Side-chain changes in a minibinder against a Bdellovibrionales cold shock domain

The target is a cold shock domain-containing protein from a Bdellovibrionales bacterium, and the sequence used may represent one domain of it: MALGRVKCFYSQQGYGFIEQNDGRPVYFHYTAWSEGGIPDRSIEGVDVDFDLLETSRGPEATNIRPLGRSGP

The site lies mainly on β-strands, which expose the aromatic residues Tyr10, Tyr15, Phe17 and Tyr27 together with Pro25 and Pro59. Charged residues, including Lys7, Glu60 and the loop residue Arg57, accompany them. All structures here are models, and every verdict on binding rests on calculation, not experiment.

The starting design is an 87-residue minibinder that meets this surface with its first and third helices: QLDLKKLKAVTEDQMASLMGEFRKNYDDPEVRKRLAELAELAAEKNKKNSRVIELFKDFASVMSYASEENRKFFEEVMKVVEEKLAQ

The predicted pose of the binder on its target:
Amino acid sequence: MALGRVKCFYSQQGYGFIEQNDGRPVYFHYTAWSEGGIPDRSIEGVDVDFDLLETSRGPEATNIRPLGRSGP
Amino acid sequence: QLDLKKLKAVTEDQMASLMGEFRKNYDDPEVRKRLAELAELAAEKNKKNSRVIELFKDFASVMSYASEENRKFFEEVMKVVEEKLAQ
């Protein structure tokens, strides 16, 4: 749906931001990460696709799927 | 008590913690004040181009879409932050 890259993840707080391809930041909570378990900071820099959801606190990413380990 | 003033910079964890609290309680004037103060301190201590300043800018961008009140708050804070970064 939307594409971006994990810009940062704060494991103690359980949230981070994705930078969309258009430069816009999007908030995510770790529970939106589609793979099992709680991610750690190693997800920073991973290319992802996700669903963009408008919330009362601004845009938020859901169903975040890593695009894998392959580069460009 | 003044340990924060002895730190060379505001850390990403310090900023992320307060930003998380703001997201839960963005109506609270005390939380708003604390966030503005931490962002201004980061501008003074971390120099431009720090990860903490970028984190704050990203958060401000997202939260500004939540309401007009948030947009006005972050507009005011960013004005001060940008002035400090320009020096």

Each mutant is compared with the parent, meaning the best design up to that point.

Y26M is predicted to boost binding. The binder's Tyr26, in a loop, only grazes target Arg57, whereas methionine rests against it. A flexible side chain may follow the arginine's aliphatic stem more easily than a rigid ring does. Met26 is carried forward.

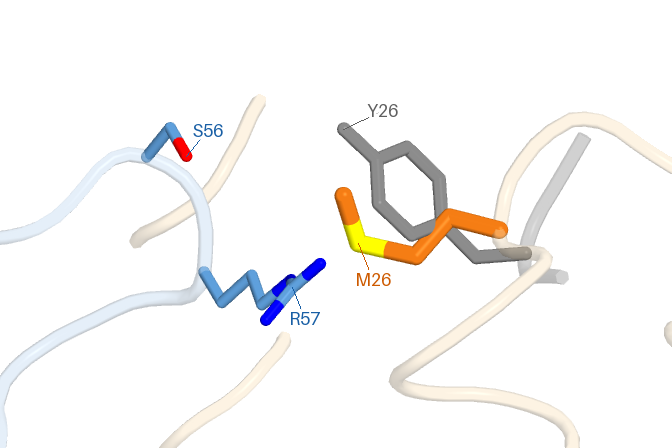
Y26M near target Ser56 and Arg57, with the old side chain in gray, the new one in orange and target residues in blue. Throughout, dashed lines are the polar contacts of just the one model drawn; only those that persist from model to model count as bonds in the text.

V62Y, in the third helix, is predicted to bind far worse. The binder's Val62 sits among target Phe17, Pro25, Gly58 and Pro59. Tyrosine reaches Tyr27 but leaves Pro25 and Gly58. Elsewhere, binder Glu12 loses its hydrogen bond to target Tyr10, and binder Arg23 and Met63 lose contacts with Arg57, suggesting that the large ring disturbs the wider fit.

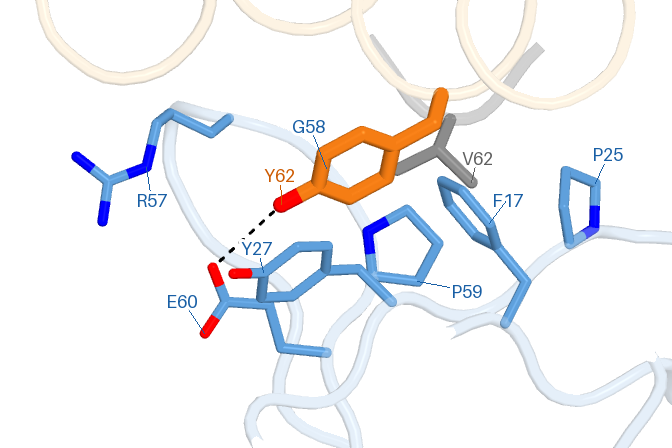
V62Y among target Phe17, Pro25, Tyr27, Arg57, Gly58, Pro59 and Glu60.

The first-helix pair E12V/R23D is predicted to diminish binding greatly. In the parent, Glu12 hydrogen-bonds to target Tyr10 and pairs with Arg41, while Arg23 lies against target Tyr27 and Arg57 and forms a salt bridge with Glu60. The mutant cannot be placed reliably on the target, so its contacts are unknown, and the pair alone cannot show which change is responsible.

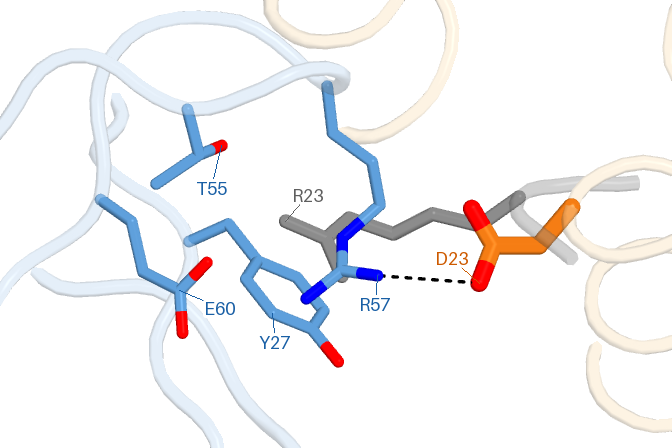
R23D with target Tyr27, Thr55, Arg57 and Glu60.

With V62N, predicted binding is essentially unchanged. Asparagine keeps the contact with target Phe17 and trades valine's other nonpolar contacts for hydrogen bonds to the backbone of Pro25 and Pro59, while binder Tyr65 gains target Arg24. A compact polar residue seems tolerable when its amide finds partners. The parent keeps valine.

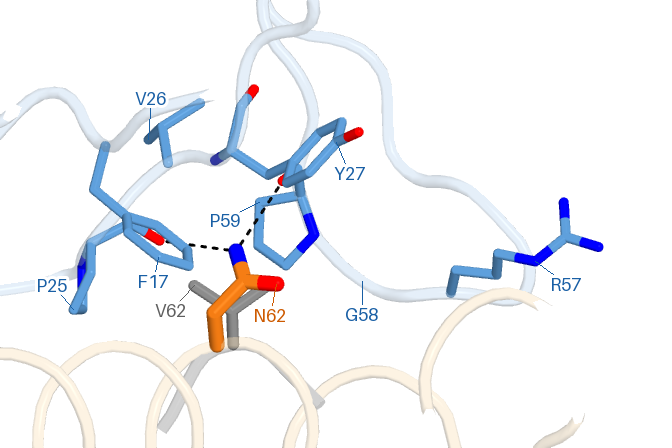
V62N with target Phe17, Pro25, Val26, Tyr27, Arg57, Gly58 and Pro59.

F59V is predicted to bind worse. Both residues at this third-helix position touch target Phe17, so the contacts alone do not explain the loss. Plausibly, the smaller valine covers less of the target's ring.

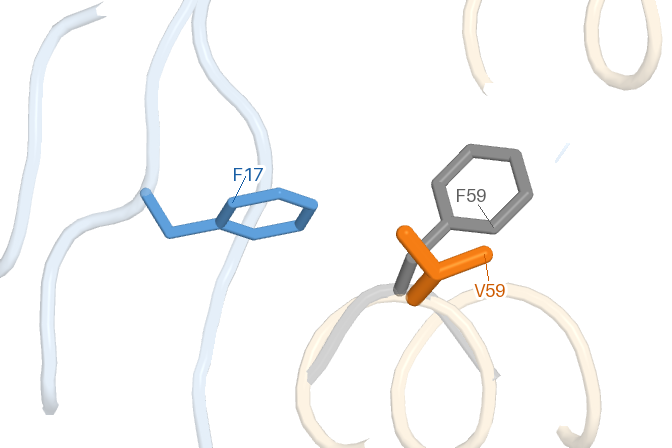
F59V beside target Phe17.

D58N, next to it in the binder, is also predicted to diminish binding. Aspartate lies against target Lys7, Phe17 and Pro25 and forms a salt bridge with the lysine. Asparagine offers Lys7 a neutral hydrogen bond and leaves Pro25, while binder Leu55 loses Phe17. Giving up the charge pair without adding nonpolar surface may be the cost, one that new contacts with target Gln12 and Arg41 do not repay.

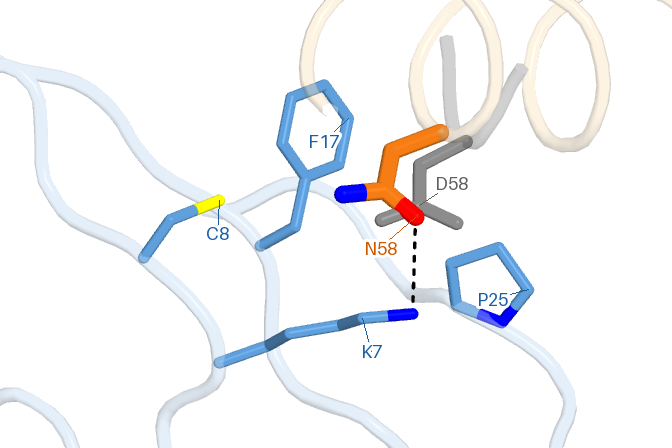
D58N with target Lys7, Cys8, Phe17 and Pro25.

R23D alone is predicted to bind far worse. Aspartate forms a salt bridge with target Arg57, removing a close approach of like charges, but it gives up Tyr27, the Glu60 salt bridge and the hydrogen bond from the binder's backbone to Arg57. Arginine's reach and positive charge apparently outweigh that repulsion. This mutation could by itself account for the earlier result with E12V/R23D.

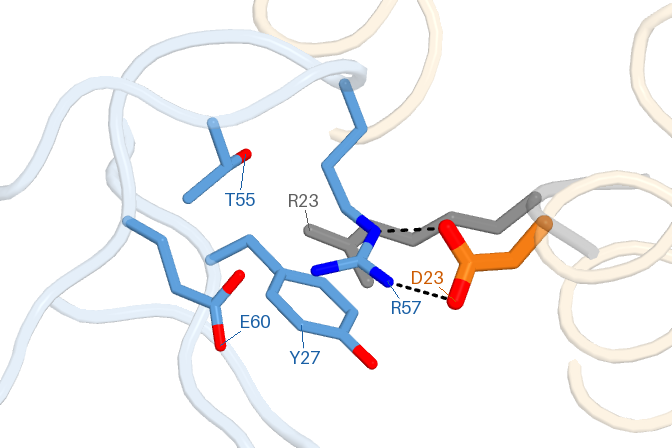
R23D beside target Tyr27, Thr55, Arg57 and Glu60.

For R34Q/S61T, the prediction is better binding. Position 34, in the binder's second helix, has no lasting contact with the target before or after. In the third helix, Ser61 only brushes target Pro25, whereas threonine settles against it. The added methyl group is a plausible cause, though neither mutation is tested alone. Both enter the parent.

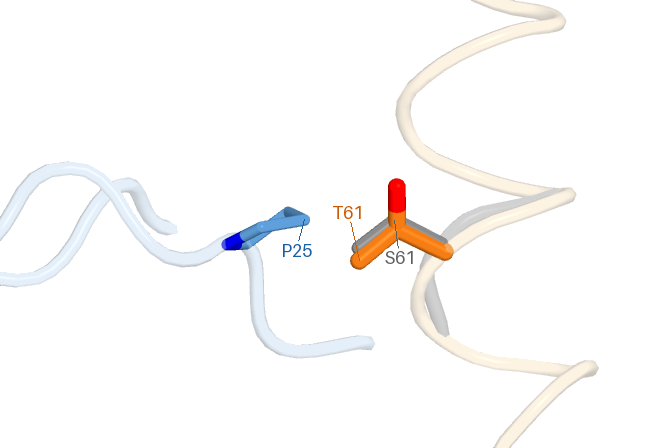
S61T beside target Pro25.

A9Y makes no appreciable difference to predicted binding. Neither alanine nor tyrosine at this binder loop position engages the target consistently, and the mutation is not kept.

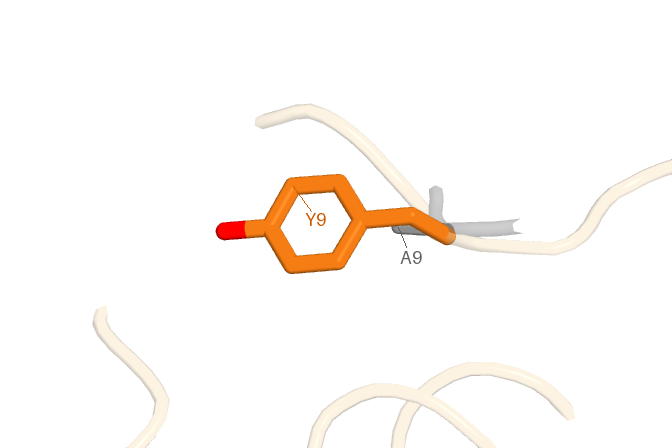
A9Y, with no target residue close enough to be drawn.

D13S/R51K likewise leaves predicted binding about level. In the first helix, Ser13 replaces faint contacts with hydrogen bonds to target Gln13. In the third, Lys51 loses arginine's marginal contacts with target Cys8, Tyr10 and Glu44. Exposed hydrogen bonds may add little because water competes for them, or the changes may cancel. The parent stands.

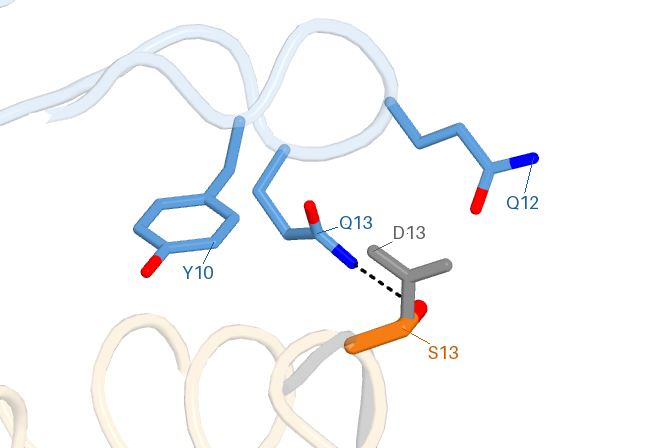
D13S near target Tyr10, Gln12 and Gln13.

V62Y, made in the parent that now carries Thr61, is predicted to bind worse. Tyrosine extends to target Tyr27 and Arg57 and hydrogen-bonds to Glu60, but abandons Pro25 and Val26. Binder Met19 also loses target Phe17. The ring's longer reach appears to come at the expense of valine's close fit.

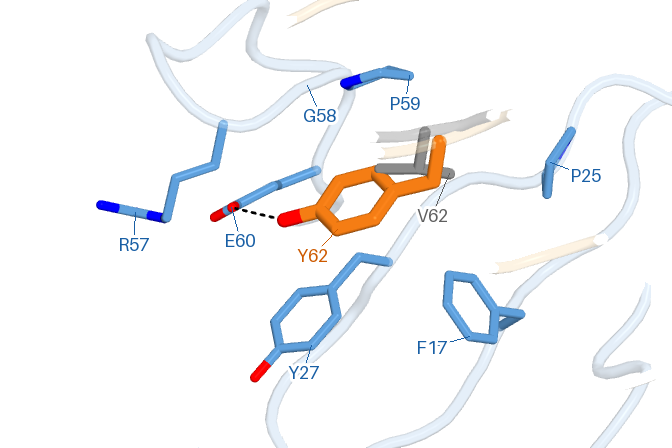
V62Y with target Phe17, Pro25, Tyr27, Arg57, Gly58, Pro59 and Glu60.

The pair R23K/F59L is predicted to diminish binding. Lysine preserves the Tyr27 contact and the Glu60 salt bridge, but its side chain no longer lies along target Arg57 or hydrogen-bonds to that residue's backbone. Leu59 still touches target Phe17, and binder Met19 loses Tyr15. Either mutation could be at fault, since one removes the guanidinium group and the other an aromatic ring.

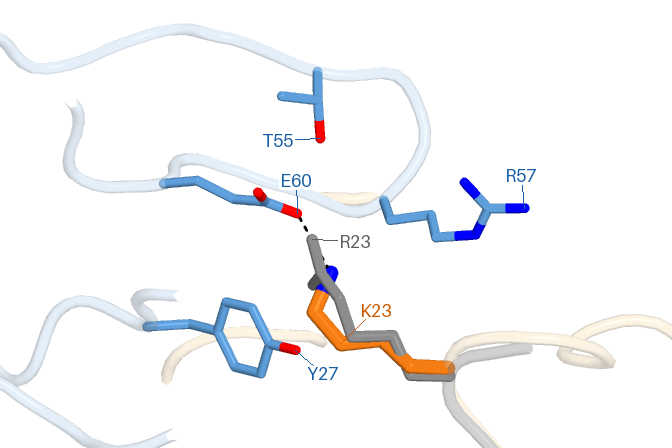
R23K with target Tyr27, Thr55, Arg57 and Glu60.

R23S/L55M is predicted to bind far worse. Serine scarcely reaches target Tyr27 and Arg57, and the salt bridge and hydrogen bonds at position 23 disappear. In the third helix, Met55 retains leucine's contact with target Tyr10 but not Phe17. Binder Glu12 and Met19 also lose Tyr10 and Phe17, respectively. Given R23D, removing the arginine is the likelier cause, although Met55 may contribute.

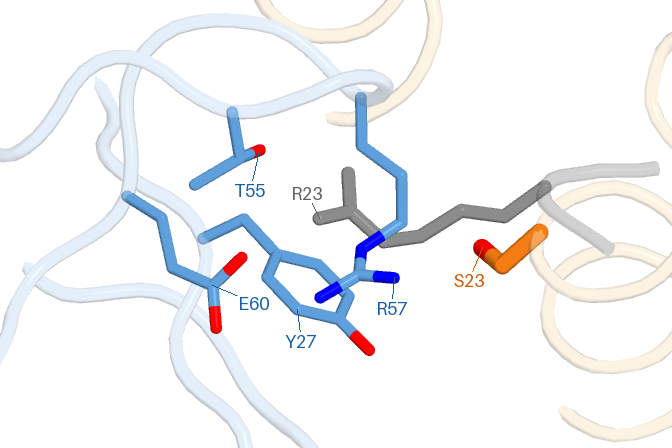
R23S near target Tyr27, Thr55, Arg57 and Glu60.

With D13I/L55F, the design is predicted to bind worse. Both new residues add contacts: Ile13 leans on target Tyr10, and Phe55 reaches Tyr15 as well as Tyr10 and Phe17. However, binder Met19 loses Tyr15 and Phe17, and Met26 loses Arg57. The added bulk may displace existing contacts, though the blame cannot be assigned to one mutation.

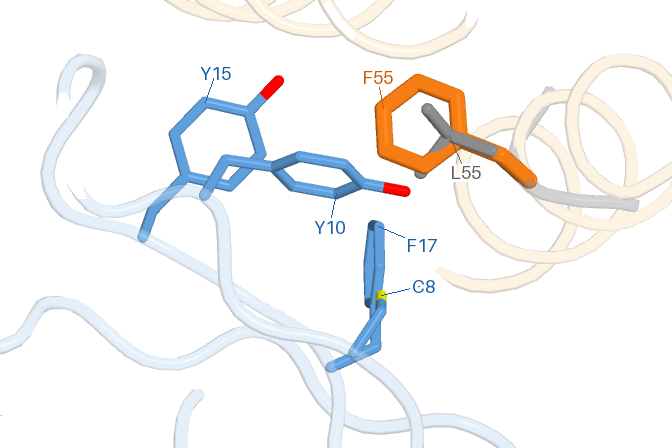
L55F among target Cys8, Tyr10, Tyr15 and Phe17.

L55G/D58L is predicted to boost binding. Glycine all but gives up position 55's contacts with target Tyr10 and Phe17, and binder Met19 gains Tyr10 while losing Phe17. Leu58 forfeits the salt bridge but stays against target Lys7, Phe17 and Pro25. Unlike asparagine, leucine offers a nonpolar surface suited to these rings and the lysine's stem, and glycine may make room for it. The gain belongs to the pair, and both are carried forward. Binder Glu12 loses its hydrogen bond to Tyr10 here too, so that bond appears dispensable.

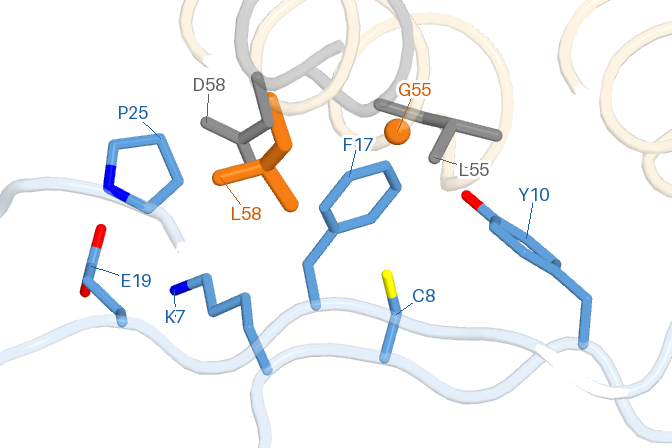
L55G/D58L with target Lys7, Cys8, Tyr10, Phe17, Glu19 and Pro25.

In this new parent, V62Y is again predicted to diminish binding. Tyrosine now keeps target Pro25, adds Tyr27 and Gly58, and hydrogen-bonds to the backbone of Arg57, but leaves Val26. Binder Gly20 gains a backbone hydrogen bond to target Tyr15, while Arg23 loses its own to Arg57. In every background tested the ring costs a contact elsewhere, which suggests that it is too large for this position.

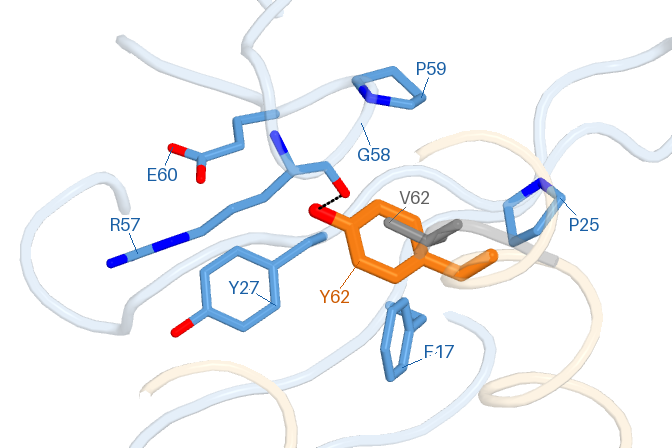
V62Y beside target Phe17, Pro25, Tyr27, Arg57, Gly58, Pro59 and Glu60.

L58D/A66K is predicted to bind worse. Aspartate restores the salt bridge with target Lys7, and Lys66, in the third helix, touches target Arg57 as alanine did. Binder Tyr65 gains target Arg24, but Val62 loses Pro59. The result fits a preference for leucine at 58 when glycine occupies 55, although a new positive charge beside Arg57 could also explain it. Neither change is kept.

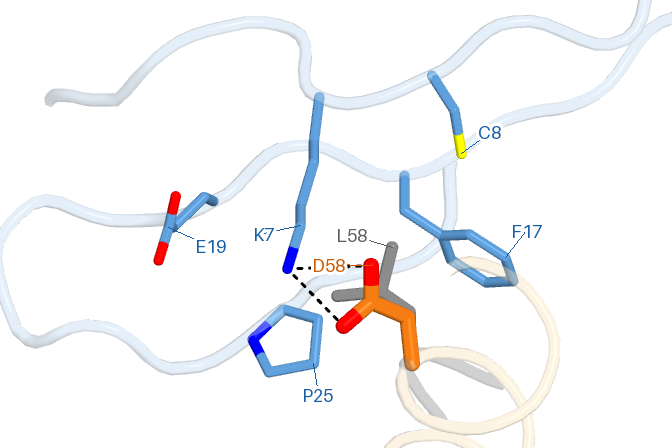
L58D with target Lys7, Cys8, Phe17, Glu19 and Pro25.

The best design overall therefore carries Y26M/R34Q/L55G/D58L/S61T. It is predicted to bind far better than the starting design, and its interface is modelled with confidence: QLDLKKLKAVTEDQMASLMGEFRKNMDDPEVRKQLAELAELAAEKNKKNSRVIEGFKLFATVMSYASEENRKFFEEVMKVVEEKLAQ

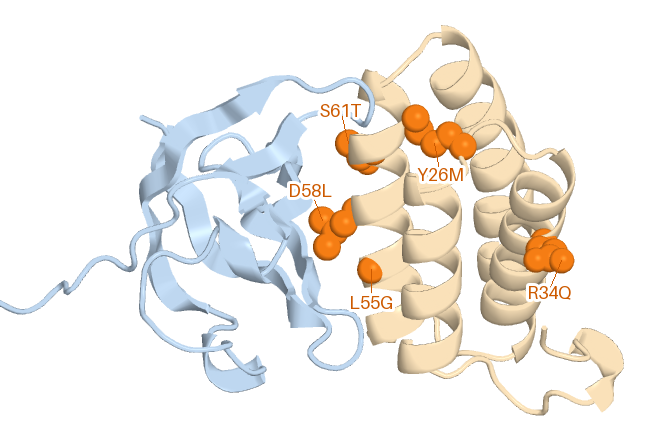
The final complex, with the target in pale blue, the binder in pale orange and the side chains that differ from the start as orange spheres.

The predictions favor a binder that covers the target's Phe17 and Pro25 with closely fitted, largely nonpolar side chains. These are phenylalanine at binder position 59, a compact residue at 62 (valine, or asparagine with backbone partners), and leucine at 58 paired with glycine at 55. Threonine at 61 is also favored, though it is tested only alongside Gln34. Position 23 is best served by arginine, which spans target Tyr27, Arg57 and Glu60, and position 26 by methionine against Arg57. In the final model, binder Glu12, Ala16 and Met19 cover target Tyr10, while Glu12 and Arg51 pair with target Arg41 and Glu44, respectively, although the individual value of these contacts is not established.

The predictions disfavor short side chains at 23, tyrosine at 62, valine at 59 and asparagine at 58. Added bulk at 55 and lysine at 66 are also suspect, on the weaker evidence of paired mutations. Against this target, a new salt bridge or hydrogen bond appears to be a poor trade when it loosens the surrounding fit.